Q: The target is a bacterial phosphotyrosine protein phosphatase I domain-containing protein.

Target sequence: MNSLFICSRNQWRSPTAERVFAVGYGISTRSAGTSKHAKHRISAKDIAWADMIFVMEQKHKQNIKEKFPNQLQHKKVMVLDIPDDYHYMDEELIEILTEAMQPYLP

Starting antibody Fv: VH: QVQLVQSGAEVKKPGASVKVSCKASGYTFTSHFMHWVRQAPGQGLEWMGRIQPNYDLTKYAPRLQDRVTMTRDTSTSTVYMELSSLRSEDTAVYYCARGEGGTIGYWGQGTTVTVSS VL: DVVMTQSPLSLPVTLGQPASISCKSSQSLVLYDGITPLNWFQQRPGQSPRRLIYWASERDSGVPDRFSGSGSGTDFTLKISRVEAEDVGVYYCMQAIQYPLTFGQGTRLEIK

Predicted structure:
């Protein structure tokens, strides 16, 4: 399962998820951001690669649906509801990400 | 636009408790931390703690952790800070401030709490 | 706890002249990705603090471009290129790399 994690700037939330779930779950991970200033800005190639897409906030889902309506037509986009205040690899961030991802992990 | 509106001034006696409210509007309440910072008269700023309103998760400054409790009501988009066993040294202006980008961003107007015998 | 030390604590400045405020931390504030969670706040007399700078150098929305932040590691500077009357107040640096969040003592800027 190819899992794409998306937040705004691709600095903390989505790279944390990418790293945490990269090993030991039998899935492949990537991360991207919706902002023009994101470390890695989301592309159609990323969407094509993904089997499932996990966004940190509802606004990210709305953003990518507006930008990539045809590419997302048959893709599952799940909203994790992760606040924008955690640094990379914050222990509390890892805990809430792990809880939110439980239904989707093999 | 973001607004943080705090409850009014309080006068308390030593040993009492105070509960200050902070009502948020203009953004998704559960997507940001709410911090509390206080400022004693003529003094600098002291971080008291923060609450993550979506999961009701708190972190408190070690100096205050035995006396401070932060709660929230998501239906009214309101955060509460309660400080117990008040002392004269707790006389201060208490601010709520919204978390943003791993830091502190927008601030409320402040609530003056006076503790006197 | 990370100790934040500001200098000077009192800063009288002539209108239209530059001002510079130093903030030093007891440990590095640089995260693995190069982001530095160091903030600058302005508190005008009788008002709530207002964020000027976040991540050491990023100007907050609505902040005039005469304000700039710089520095990395443990040494940080807030500069005002031309001080205006409305700039009177107390300026605080704050680190957000770890809990508890901690502020500098404040620098009181006054017009001579």
């Amino acid at each position: 399962m190819n899992s794409l994690f998306i937040c705004s700037r691709n600095q903390w939330r989505s790279p944390t998820a990418e790293r945490v779930f990269a090993v030991g779950y039998g899935i492949s991970t990537r991360s991207a951001g919706t902002s023009k200033h994101a470390k890695h800005r989301i592309s159609a190639k990323d969407i094509a690669w993904a089997d499932m897409i996990f966004v940190m906030e509802q606004k990210h889902k709305q953003n990518i649906k507006e930008k990539f309506p045809n590419q997302l037509q048959h893709k599952k986009v799940m909203v994790l509801d992760i606040p924008d205040d955690y640094h990379y690899m914050d222990e509390e961030l890892i805990e809430i990400l792990t809880e939110a991802m439980q239904p989707y992990l093999p | 636009q973001v607004q943080l509106v705090q409850s009014g001034a309080e006068v308390k006696k030593p040993g009492a408790s105070v509960k200050v409210s902070c009502k948020a509007s203009g953004y998704t309440f559960t997507s940001h931390f709410m911090h509390w910072v206080r400022q004693a008269p003529g003094q600098g700023l002291e971080w008291m703690g923060r609450i993550q309103p979506n999961y009701d998760l708190t972190k408190y400054a070690p100096r205050l952790q035995d006396r401070v409790t932060m709660t929230r009501d998501t239906s009214t988009s309101t955060v509460y800070m309660e400080l117990s066993s008040l002392r004269s040294e707790d006389t201060a202006v208490y601010y709520c401030a919204r978390g943003e980008g791993g830091t502190i961003g927008y601030w409320g107007q402040g609530t003056t709490v006076t503790v006197s015998s | 706890d990370v100790v934040m030390t500001q200098s000077p604590l009192s800063l009288p400045v002539t209108l239209g002249q530059p001002a510079s405020i130093s903030c030093k931390s007891s440990q590095s504030l640089v995260l693995y990705d190069g982001i530095t969670p160091l903030n600058w706040f302005q508190q005008r007399p009788g008002q709530s603090p207002r964020r000027l700078i976040y991540w050491a150098s990023e100007r907050d929305s609505g902040v005039p471009d005469r304000f700039s932040g710089s520095g990395s590691g443990t040494d940080f500077t807030l500069k005002i290129s031309r001080v205006e009357a409305e700039d009177v107040g107390v300026y605080y640096c704050m680190q957000a790399i770890q809990y508890p969040l901690t502020f500098g003592q404040g620098t009181r800027l006054e017009i001579k």

A: All structures and outcomes here are computed predictions, untested by experiment.

Q: With each chain numbered sequentially, what does heavy G102->Y in CDR-H3 do?

A: It is predicted to diminish binding, so the starting design remains the reference. The glycine lies at the edge of contact with target W12, D84, D85 and H87. With tyrosine, the antibody cannot be placed reliably, which suggests too little room for a ring.

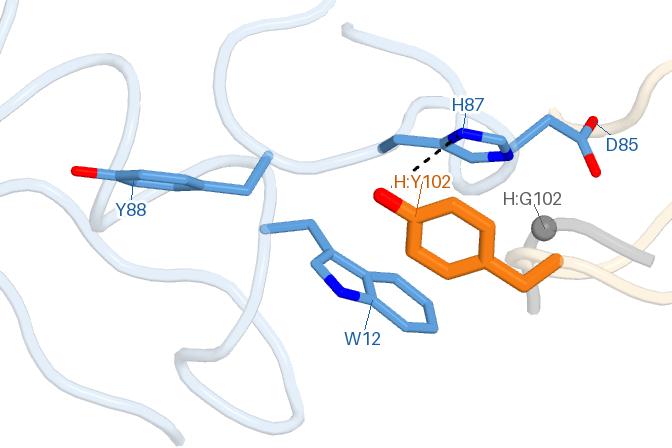
Heavy G102->Y near target W12, D85, H87 and Y88, with the old side chain gray, the new one orange and target residues blue. Dashes in these pictures mark polar contacts in a single prediction; the text goes by what most predictions agree on, which may be fewer bonds.

Q: And heavy L57->N in CDR-H2?

A: Computed binding goes down. Leucine rests against target E92, while the mutant has no dependable pose. Polar asparagine may be a poor substitute for that packing surface.

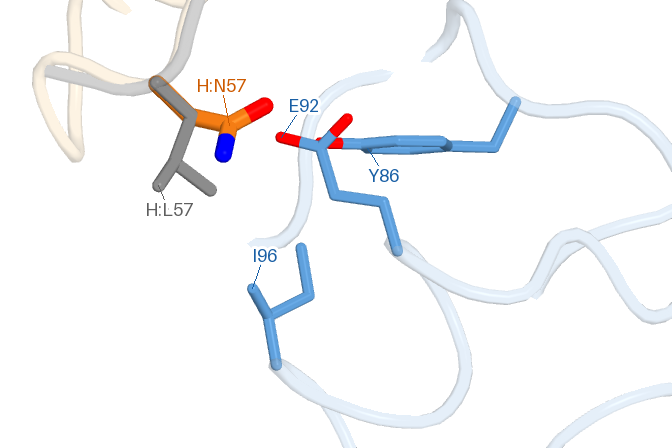
Heavy L57->N, overlaid on the reference pose, with target Y86, E92 and I96.

Q: What about light A96->D in CDR-L3?

A: Predicted binding is greatly improved, and this mutant becomes the reference. Alanine's backbone hydrogen-bonds to target H87, whereas aspartate only grazes it. Elsewhere, heavy Q52 gains packing against target Y86, and heavy Y55 against target P83. The heavy G102 backbone bonds to target D85, while heavy G101 loses its backbone bond to target D84. A negative charge near the histidine may help, though the local contacts do not explain so large a gain.

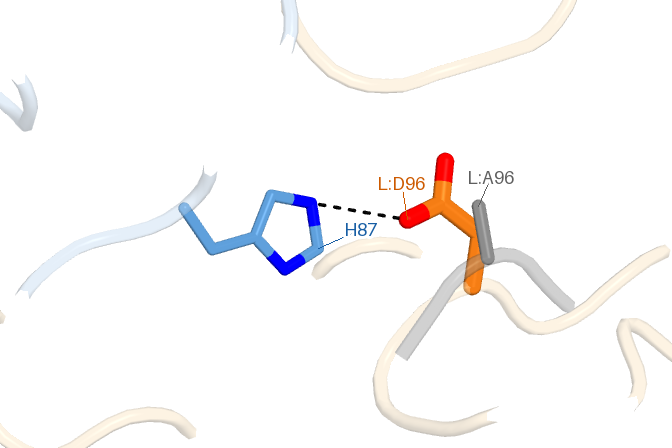
Light A96->D beside target H87.

Q: How does heavy Y55->R in CDR-H2 fare?

A: Predicted binding is essentially unchanged, so tyrosine stays. Its ring lies against target P83 and I96. Arginine keeps the I96 contact and hydrogen-bonds to the backbone of target L80 and D81. Other bonds shift too, with heavy G102 releasing target D85 and H87, so gains and losses may cancel.

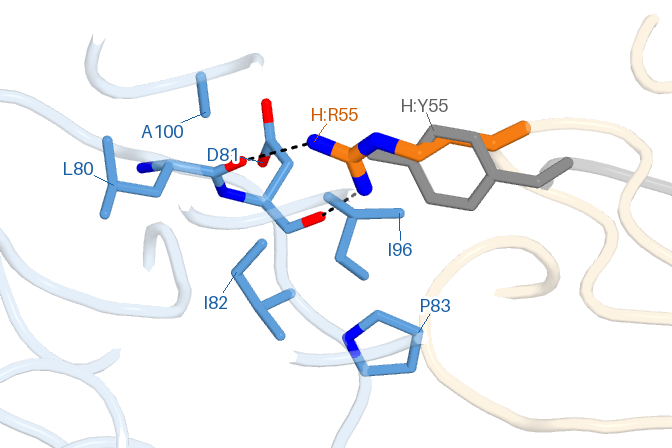
Heavy Y55->R with target L80, D81, I82, P83, I96 and A100.

Q: Suppose heavy T30->G in CDR-H1 comes with heavy L57->V and light D96->Q?

A: The modelled interface deteriorates sharply. In the reference, heavy T30 skims target P83, heavy L57 meets target E92, and light D96 sits near target H87. The mutant yields no trustworthy arrangement, and the loss cannot be assigned to any one replacement.

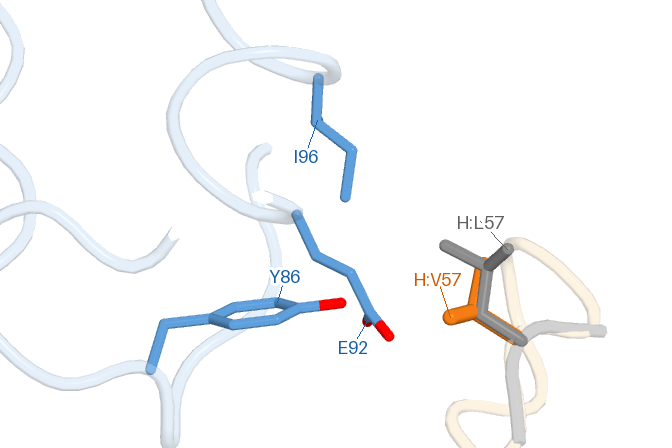
Heavy L57->V, overlaid on the reference pose, with target Y86, E92 and I96.

Q: And heavy Q52->L in CDR-H2, heavy E100->S in CDR-H3 and light D96->Y together?

A: Computed binding goes far down. Heavy Q52 normally lies against target P83 and Y86, the heavy E100 backbone bonds to target D85, and light D96 borders target H87. The replacements remove an amide and two negative charges, but the resulting pose is uncertain and their effects cannot be separated.

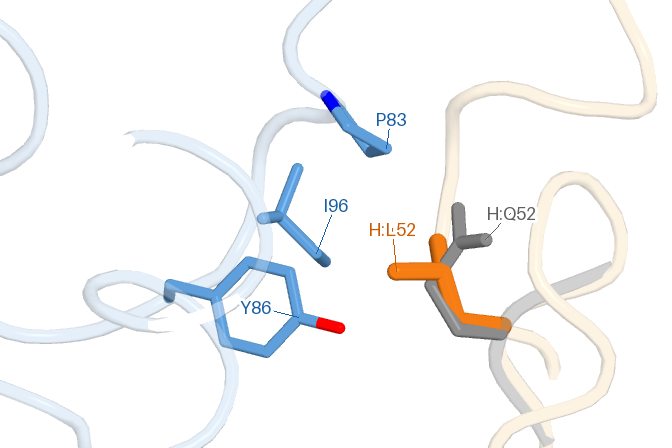
Heavy Q52->L, overlaid on the reference pose, with target P83, Y86 and I96.

Q: What does light D96->H do alone?

A: It is predicted to diminish binding greatly. Aspartate's contact with target H87 is slight, yet histidine leaves no reliable pose. Together with the alanine comparison, this suggests a preference for a small, negatively charged side chain.

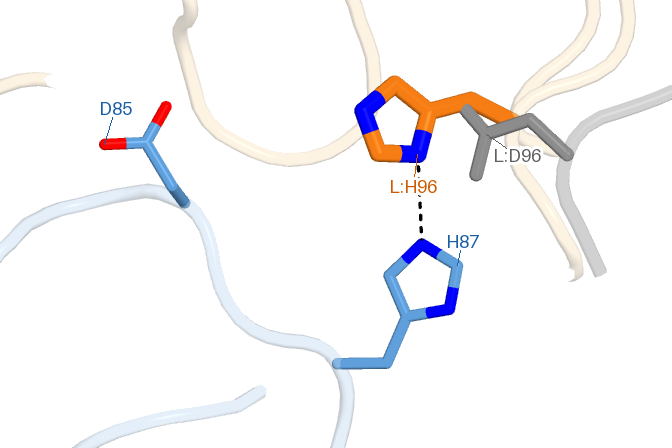
Light D96->H near target D85 and H87.

Q: How about heavy S31->T in CDR-H1?

A: Predicted binding is strongly reduced. Serine shares a backbone-to-backbone hydrogen bond with target D84, while threonine merely brushes target P83, D84 and D85. Heavy Q52 also loses its packing with target Y86, and heavy G102 its bonds to target D85 and H87. The added methyl branch may push the loops out of register.

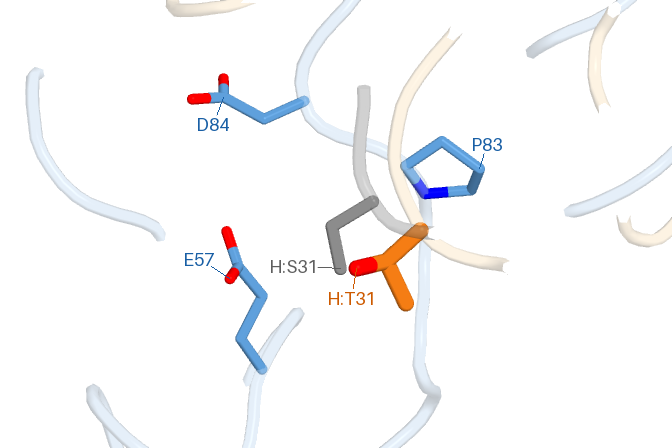
Heavy S31->T with target E57, P83 and D84.

Q: What follows from heavy G101->R in CDR-H3?

A: The modelled interface deteriorates badly. Arginine keeps glycine's backbone bond to target D85 and adds one to target D84. However, heavy Q52 and Y55 lose their packing against target Y86 and P83, respectively, and heavy G102 loses its bond to target H87. Even beside acidic residues, arginine's bulk may cost more than its charge offers.

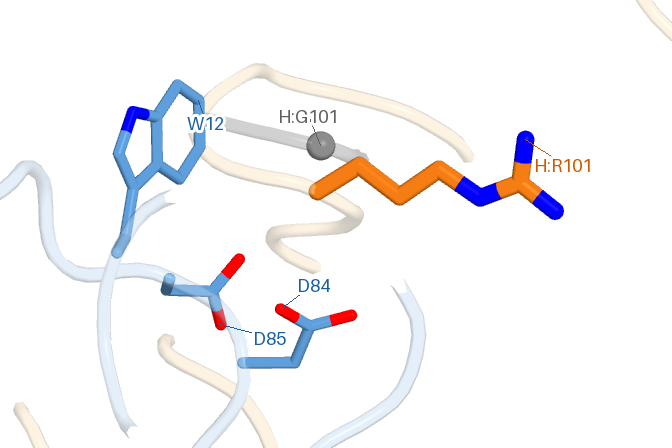
Heavy G101->R with target W12, D84 and D85.

Q: And heavy G102->Y, now with light D96 present?

A: Computed binding drops steeply. In this reference the glycine backbone hydrogen-bonds to target D85 and H87, and tyrosine again leaves the pose unresolved. Crowding would fit the result in both backgrounds.

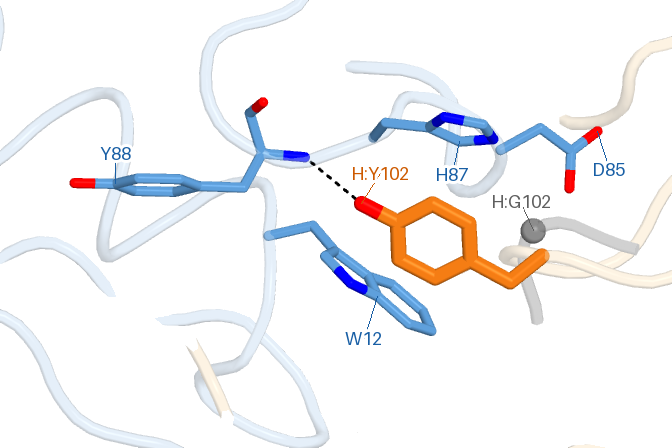
Heavy G102->Y with target W12, D85, H87 and Y88.

Q: What about combining heavy E100->D, light P37->L in CDR-L1 and light D60->S in CDR-L2?

A: The modelled interface improves, and all three enter the reference. Heavy D100 preserves the backbone bond to target D85, and light position 60 has no lasting target contact either way. Where proline hardly reaches target H87, leucine nestles against both W12 and H87, although light I35 loses packing with target Q11 and light W55 with target R9. Hydrophobic contact with those rings plausibly contributes, but no mutant isolates it.

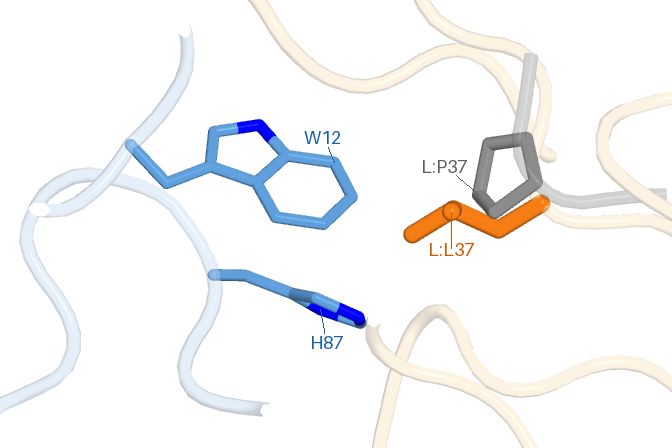
Light P37->L beside target W12 and H87.

Q: How does heavy F33->K in CDR-H1 turn out?

A: Predicted binding is greatly reduced. Phenylalanine presses against target D85 and Y86 while its backbone bonds to D85. The lysine mutant cannot be positioned with confidence, perhaps because a flexible, charged chain cannot replace a flat aromatic surface.

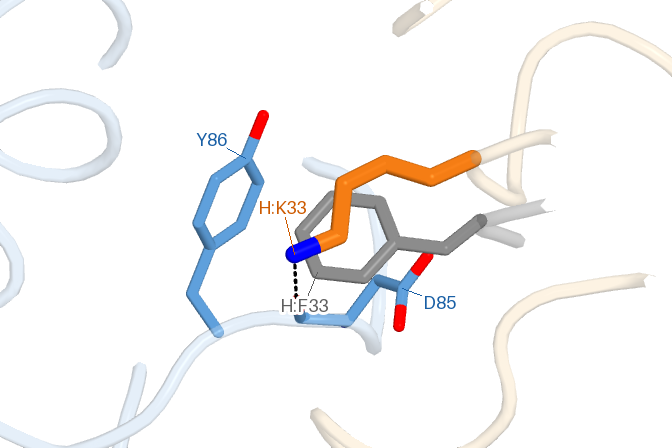
Heavy F33->K with target D85 and Y86.

Q: And heavy Y55->M?

A: Computed binding holds about level, and the reference keeps tyrosine. Methionine retains packing with target I96 but not P83, which heavy N54 now meets. Heavy S31 gains a hydrogen bond to target E57, and heavy Q52 trades packing for a hydrogen bond at target Y86. As with arginine, a long side chain reaching target I96 seems sufficient.

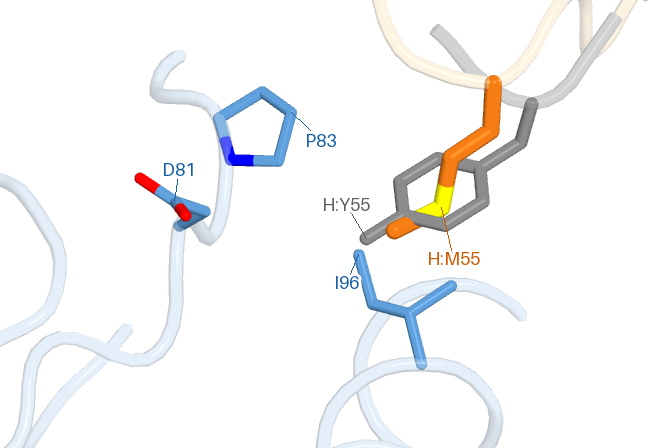
Heavy Y55->M with target D81, P83 and I96.

Q: What does heavy T58->R in CDR-H2 do?

A: Predicted binding is about the same, so the replacement is not kept. Neither residue makes sustained contact with the target, which probably explains why extra length and charge matter little.

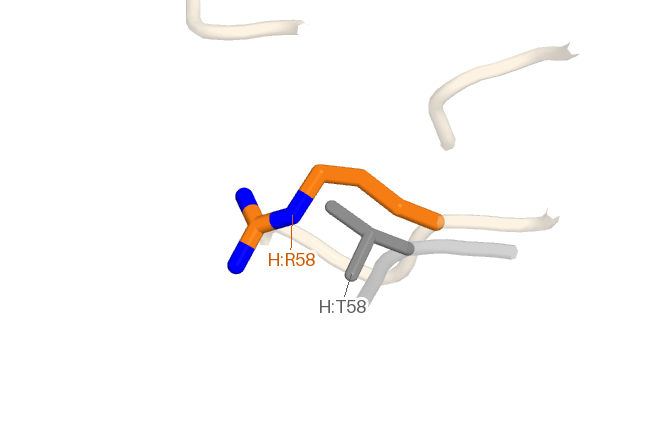
Heavy T58->R, with no target residue close enough to draw.

Q: And heavy N54->Q, in the same loop?

A: It is predicted to boost binding and joins the reference. Asparagine has no persistent target contact here, whereas glutamine, a methylene longer, settles against target P83. Heavy Y55 gives up its packing there and hydrogen-bonds to the target D81 backbone, while heavy S31 and Q52 gain hydrogen bonds to target E57 and Y86, respectively. The extra reach may let its neighbours sit more favorably.

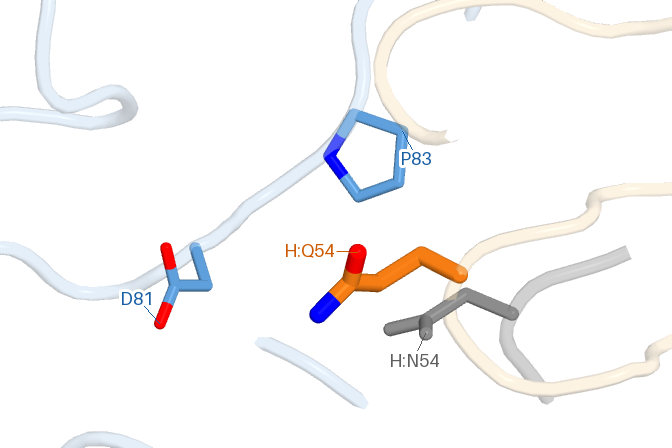
Heavy N54->Q with target D81 and P83.

Q: Which design ranks highest overall?

A: The one carrying heavy N54->Q and E100->D with light P37->L, D60->S and A96->D. Its predicted binding is far better than the start's, and its interface is modelled with confidence.

Its sequence: VH: QVQLVQSGAEVKKPGASVKVSCKASGYTFTSHFMHWVRQAPGQGLEWMGRIQPQYDLTKYAPRLQDRVTMTRDTSTSTVYMELSSLRSEDTAVYYCARGDGGTIGYWGQGTTVTVSS VL: DVVMTQSPLSLPVTLGQPASISCKSSQSLVLYDGITLLNWFQQRPGQSPRRLIYWASERSSGVPDRFSGSGSGTDFTLKISRVEAEDVGVYYCMQDIQYPLTFGQGTRLEIK

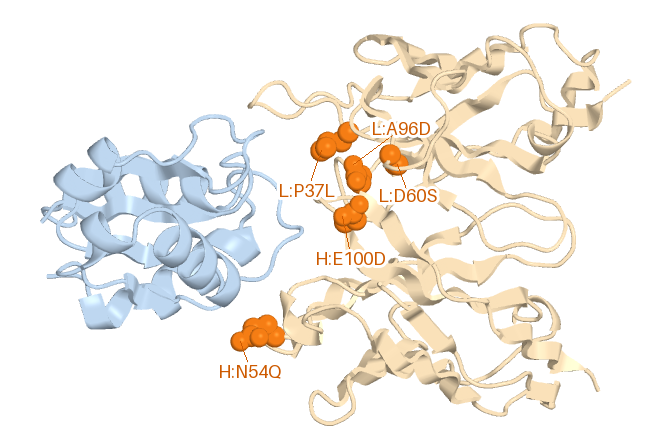
The whole final complex, with the target pale blue, the binder pale orange and side chains that differ from the start as orange spheres.

Q: What does this target want from a binder?

A: The predictions favor backbone hydrogen bonds to the target loop bearing D84, D85 and H87, supplied by heavy S31, F33, D100, G101 and G102. Small residues suit this grip: serine at heavy 31 and glycine at heavy 101 and 102.

Around it, they favor an aromatic ring at heavy 33 against target Y86, glutamines at heavy 52 and 54 against target P83, and a long side chain at heavy 55 reaching target I96. Target E92 takes a salt bridge from heavy R50 and packing from heavy L57. Hydrophobic light L31, I35, L37 and W55 cover the patch around target W12 and H87, with aspartate preferred nearby at light 96.

They argue against branching at heavy 31, bulk at heavy 101 or 102, lysine at heavy 33, asparagine at heavy 57 and giving up the aspartate at light 96.